Target: Small ribosomal subunit protein uS8c, from *Colocasia esculenta* (possibly one domain of it): MVRVSVLNDALKSMYNAEKRGKRQVLIRPSSKVIIKFLLVMQKHGYIGEFEYVDDHRAGKIVVELNGRLNKCGVISPRFDVGVKDIESWTERLLPSRQFGYIVLTTSAGIMDHEEARRKNVGGKVLGFFY
Starting nanobody, the first template: EVQLVESGGGLVQPGGSLRLSCAASGYTFDIFLWGWYRQAPGKGREFVAAILTEGQIQYADSVKGRFTISRDNSKNTVYLQMNSLRAEDTAVYYCAALITGDDPDEYWGQGTQVTVSS

Everything below about structure or binding effect is computed, not measured. Numbering is sequential along each chain.

### Variant 1: L98D with D105S

Both swaps were in CDR3. On the template, L98 only grazed I75 and L93 of the target, while D105 formed a salt bridge with the target's K71. L98D put a charge beside those hydrophobic residues, and D105S removed the acid facing K71.

L98D plus D105S — call: predicted worse. The template stayed as it was. The model gave no reliable placement for this variant, so new contacts can't be read. Losing the negative charge opposite K71 probably hurt, but the two swaps weren't separated.

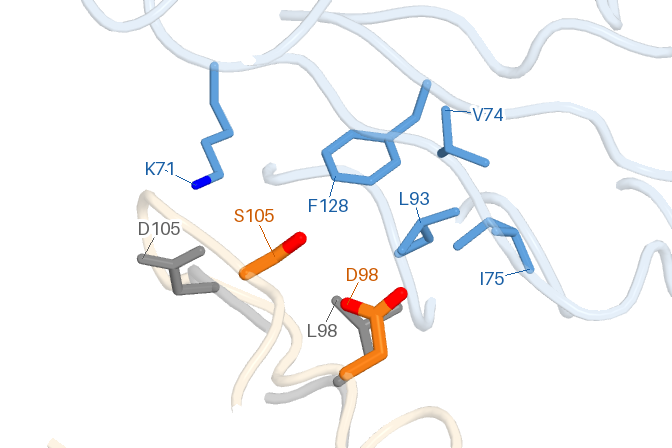
L98D and D105S laid onto the earlier design's pose (old side chains gray, new ones orange), with target residues K71, I75 and L93 among those in blue. Only one of the repeated predictions is pictured each time, with dashes for its possible hydrogen bonds; only those that persist from model to model count as bonds in the text.

### Variant 2: L33F with L52F

L33 in CDR1 packed against the target's F79, and L52 in CDR2 sat against F79 and W89. Both swaps traded a leucine for a larger aromatic ring.

As a result of L33F and L52F together, predicted affinity decreased, and the template was kept. Again there was no trustworthy pose to inspect. Two extra rings may have been too bulky for the space around F79, though that is only an inference from size.

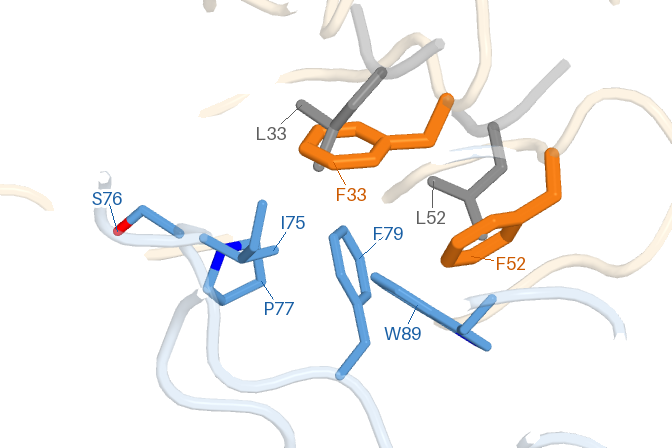
L33F and L52F near target residues F79, W89 and P77.

### Variant 3: T53D with E54T

These are neighbors in CDR2, both facing the target's R92. T53 packed on it; E54 packed on it and also made a salt bridge. The pair of swaps moved the acid one position along.

With T53D and E54T made, binding to the target was predicted to be far better, so this became the new template. D53 now held the salt bridge with R92, and T54 made only slight contact. An acid clearly suits a positive arginine, but the contacts don't show why 53 should be a better place for it than 54.

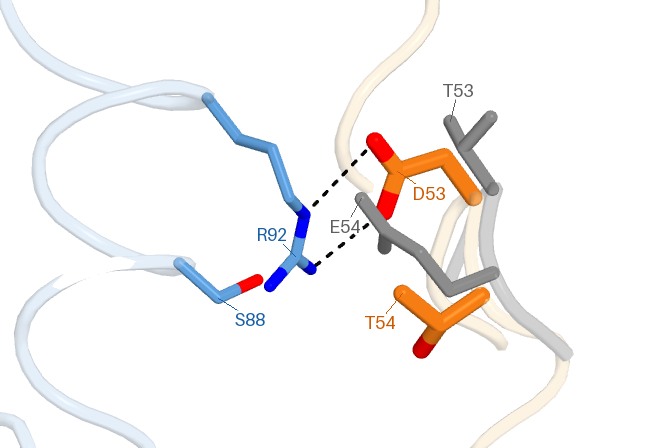
T53D and E54T beside target residues R92 and S88.

### Variant 4: I57T with P104V

I57 in CDR2 lightly touched the target's F79. P104 in CDR3 packed on Y130 and made a hydrogen bond to K71 through its own backbone.

I57T plus P104V — call: far better, by prediction. Both swaps were carried forward. T57 touched F79 as lightly as before. V104 kept the backbone bond to K71, added one to Y130, and packed on L93, F128 and Y130. The neighboring D103 also picked up a hydrogen bond to Y130. A compact hydrophobic side chain plausibly suits that pocket, but I57T came along too, so valine can't take sole credit.

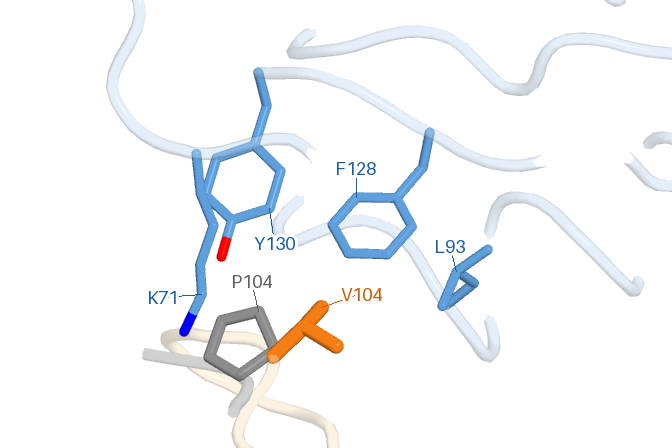
P104V among target residues K71, L93, F128 and Y130.

### Variant 5: L33I with L98I

L33 still packed on the target's F79, and L98 brushed I75. Both leucines became isoleucine, which has the same size and greasiness but a different branching.

As a result of L33I and L98I, predicted affinity decreased sharply; the template didn't change. I33 kept F79 and even added I75, while I98 touched I75 about as lightly as before. The listed contacts don't explain the large drop. Side-chain shape may matter here, but that's a guess.

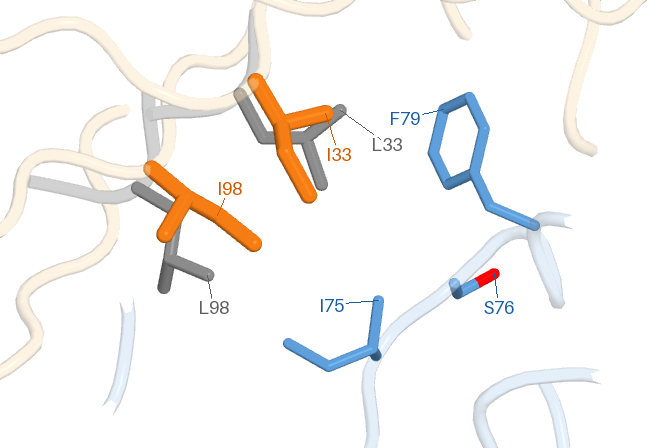
L33I and L98I near target residues I75, S76 and F79.

### Variant 6: Q56H with Q58W

Both glutamines are in CDR2. Q56 packed on the target's F79. Q58 packed on P77 and F79, and its side chain hydrogen-bonded to the backbone of R78.

With Q56H and Q58W in place, binding was predicted to be far poorer, and the template stood. H56 had no lasting contact with the target. W58 still packed on P77 and F79, but the bond to R78 was gone. Losing that polar contact is a likely part of the cost, alongside the lost packing at 56.

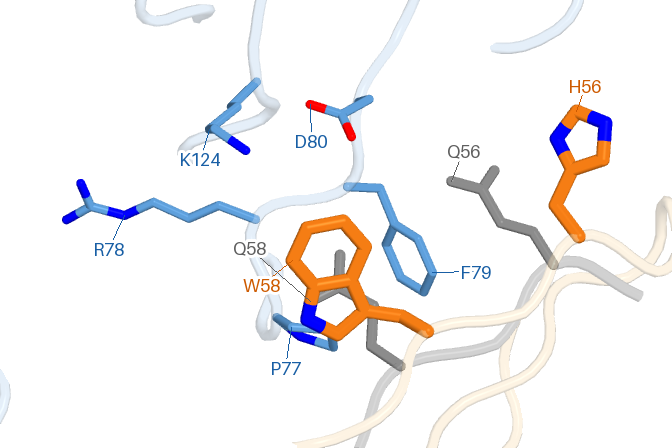
Q56H and Q58W near target residues P77, R78 and F79.

### Variant 7: F32W with L52R

F32 in CDR1 packed on the target's W89, R92 and L93. L52 packed on F79 and W89. The swaps put a bigger ring at 32 and a long, positively charged side chain at 52.

F32W plus L52R — call: much worse, as predicted. No change to the template. The pose was too uncertain to give new contacts. One likely problem is R52: it placed a positive charge in a greasy spot, not far from the target's own R92.

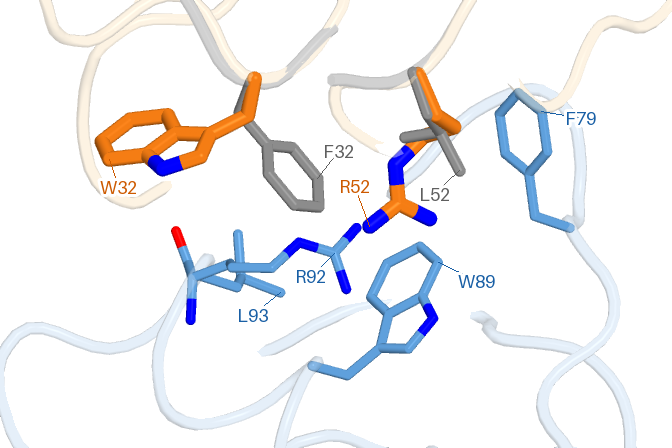
F32W and L52R laid onto the earlier design's pose, with target residues F79, W89, R92 and L93.

### Variant 8: F32I with D105G

F32 had the same three partners on the target: W89, R92 and L93. D105 still held its salt bridge with K71. One swap removed an aromatic ring, the other an entire charged side chain.

As a result of F32I and D105G, predicted affinity fell by a large margin, so the template remained. I32 kept W89 and R92 but lost L93, and G105 only skimmed K71. Nearby, V104 lost its packing on L93 and its backbone bond to Y130, though it gained packing on K71; D103 lost its bond to Y130. Glycine has no charge to offer K71, which probably contributed.

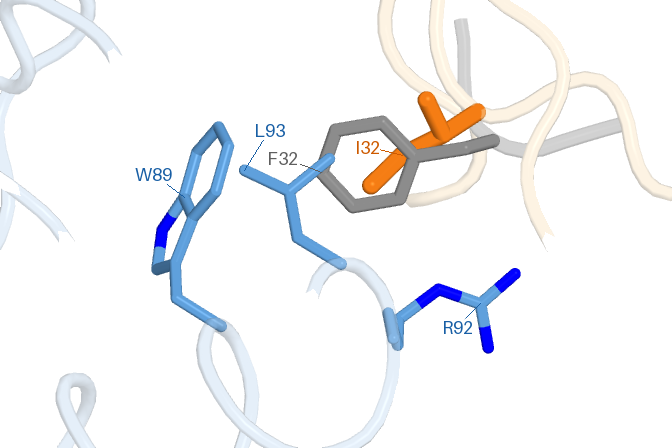
F32I beside target residues W89, R92 and L93.

### Variant 9: Q58F with D103L

Q58 packed on the target's P77 and F79 and bonded to the backbone of R78. D103 in CDR3 hydrogen-bonded to Y130. Both swaps replaced a polar or charged side chain with a hydrophobic one.

With Q58F and D103L made, binding to the target was predicted to be poorer, and neither was kept. F58 held its packing but not the bond to R78, which its purely hydrocarbon side chain can't make. L103 packed on K71 and Y130, while V104 lost L93. The missing polar contacts may outweigh the added grease.

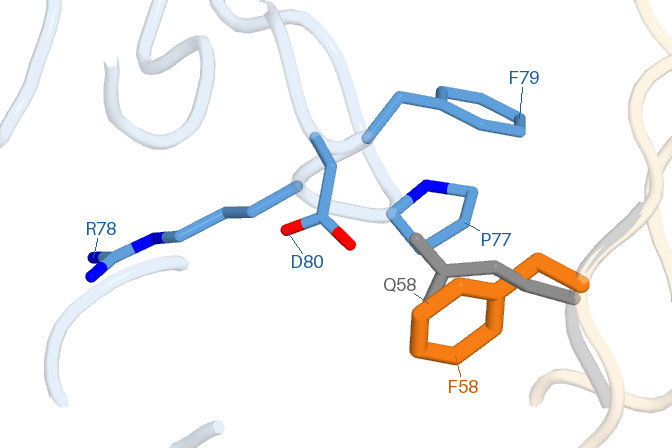
Q58F near target residues P77, R78 and F79.

### Variant 10: D30N with D103S

D30 in CDR1 had no steady contact with the target. D103 had its hydrogen bond to Y130. Each swap removed a negative charge.

D30N plus D103S — call: better, as predicted, and the pair became part of the template. N30 still had no steady contact, and S103 just grazed P95 and Y130. On contacts alone this looks like a loss, so they don't explain the gain, and the pair can't tell us which swap mattered.

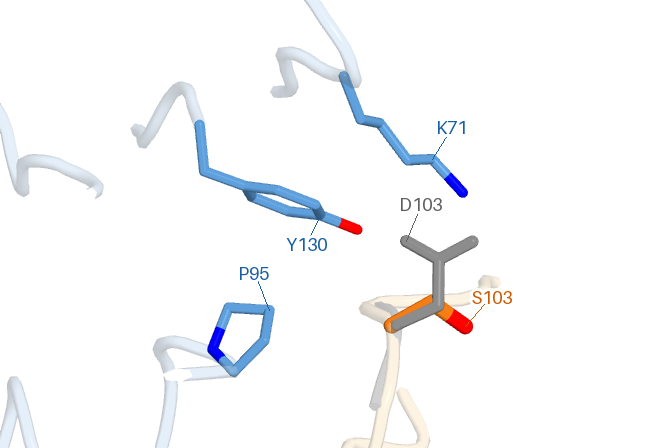
D103S near target residues K71, P95 and Y130.

### Variant 11: T57S with V104F

T57 lightly touched the target's F79. V104 packed on L93, F128 and Y130, with backbone bonds to K71 and Y130. The first swap was small; the second put a large ring in place of valine.

As a result of T57S and V104F, predicted affinity dropped heavily. The template was retained. S57 behaved like T57. F104 packed on K71, L93 and F128 but lost Y130 altogether. E106 gained a salt bridge with K12, yet Y37 lost its bond to the backbone of S76, and T100 lost both its bond to the backbone of R92 and its packing on L93. Phenylalanine is probably too big for this spot.

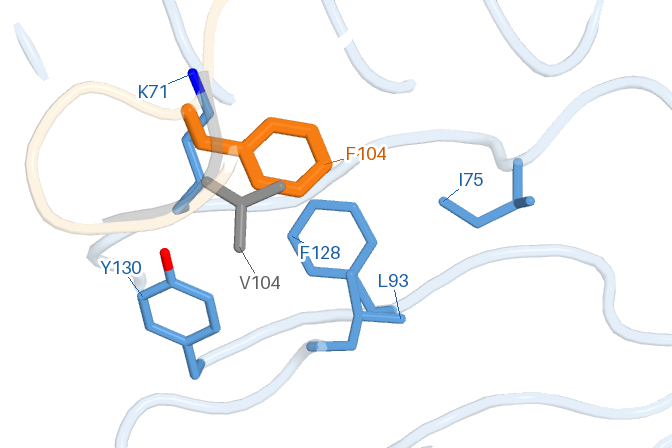
V104F among target residues K71, L93, F128 and Y130.

### Variant 12: A50I with T54Y

A50 in CDR2 packed on the target's P77 and F79, and T54 made slight contact with R92. Both swaps added bulk.

With A50I and T54Y, binding was predicted to be far poorer, and the template held. I50 kept the same partners. Y54 packed on R92 and hydrogen-bonded to W89. Elsewhere, Q58 lost its bond to R78, T100 swapped packing on L93 for R92, and V104 lost its packing on Y130. The extra bulk may have shifted the loops, costing more than Y54 gained.

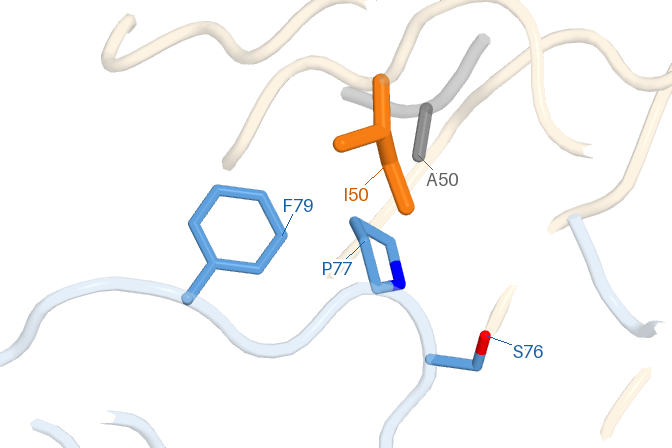
A50I beside target residues S76, P77 and F79.

### Variant 13: Q58Y with S103D

Q58 had its packing on the target's P77 and F79 and its bond to the backbone of R78. S103 lightly touched P95 and Y130. S103D restored the earlier aspartate.

Q58Y plus S103D — call: far worse, on the model's prediction. The template was unchanged. D103 regained its bond to Y130, but Y58 packed only on F79. F32 lost L93, A50 lost P77, and Q56 lost F79. The recovered bond didn't compensate, and tyrosine's bulk may have disturbed the neighboring contacts.

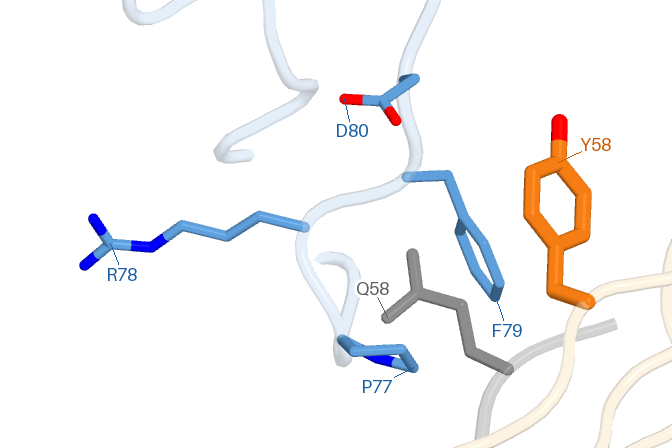
Q58Y near target residues P77, R78 and F79.

### Variant 14: L98F with D53N

L98 grazed the target's I75 and L93. D53 packed on R92 and formed the salt bridge with it. D53N kept the size but removed the charge.

As a result of L98F and D53N, predicted affinity went down by a lot, and the template stayed put. F98 packed more fully on I75. N53 only skimmed R92, though T54 now packed there, and Q58 lost its bond to R78. Loss of the charge pair with R92 is the likeliest contributor, but L98F may share the blame.

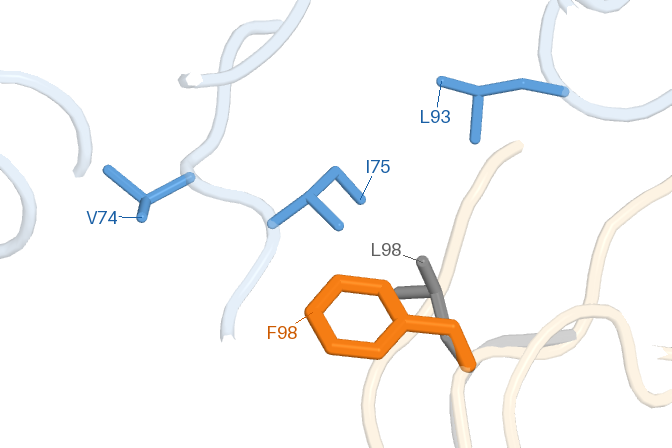
L98F near target residues V74, I75 and L93.

### Variant 15: G101N with S103Y

G101 in CDR3 lightly touched the target's P95. S103 did the same with P95 and Y130. Both swaps enlarged small residues.

With G101N and S103Y, binding to the target was predicted to be much poorer, so neither was adopted. N101 had no steady contact. Y103 packed on Y130, but T100 lost its packing on L93. More surface at 103 wasn't enough, perhaps because this stretch of the loop has little room for bulk.

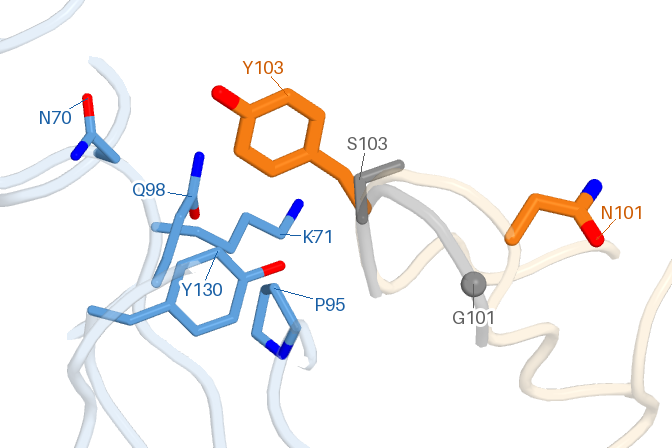
G101N and S103Y near target residues K71, P95 and Y130.

### Where it ended up

The best design overall was the template set by D30N and D103S, which also carries T53D, E54T, I57T and P104V. It was predicted to bind far better than the starting nanobody.
Final design: EVQLVESGGGLVQPGGSLRLSCAASGYTFNIFLWGWYRQAPGKGREFVAAILDTGQTQYADSVKGRFTISRDNSKNTVYLQMNSLRAEDTAVYYCAALITGDSVDEYWGQGTQVTVSS

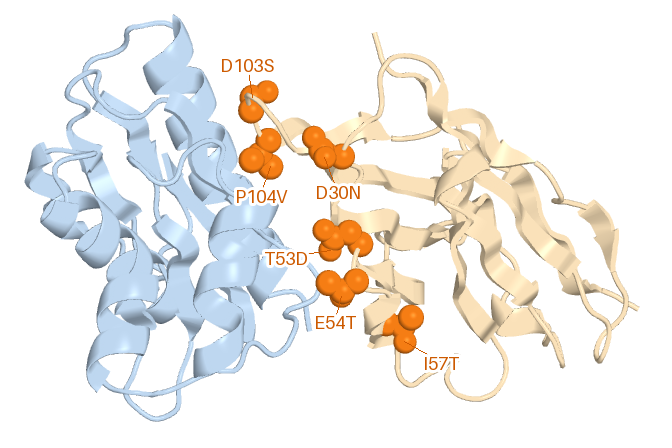
The whole final complex, target pale blue and binder pale orange, with side chains that differ from the start shown as orange spheres.

### What this target wants from a binder

The predictions favor a hydrophobic center with charges around it. F32, L33, A50 and L52 cover the target's F79, W89 and nearby residues; every replacement tried there lost, whether bulkier, reshaped or charged, though always alongside another swap. Position 98 also did best as leucine, despite its light contact.

Put acids opposite the target's basic residues: D53 for R92 and D105 for K71. Variants that removed either charge were predicted worse, again never in isolation.

Keep glutamine at 58. Tryptophan, phenylalanine and tyrosine all came with a lost bond to the backbone of R78 and a worse prediction. At 104, a compact hydrophobic residue looks best: valine arrived with a large gain, phenylalanine with a large loss. At 103, small serine is favored over aspartate, leucine or tyrosine, for reasons the contacts don't reveal.

Above all, avoid judging a swap by its new contacts alone. Several variants gained a bond or more packing and were still predicted to bind worse.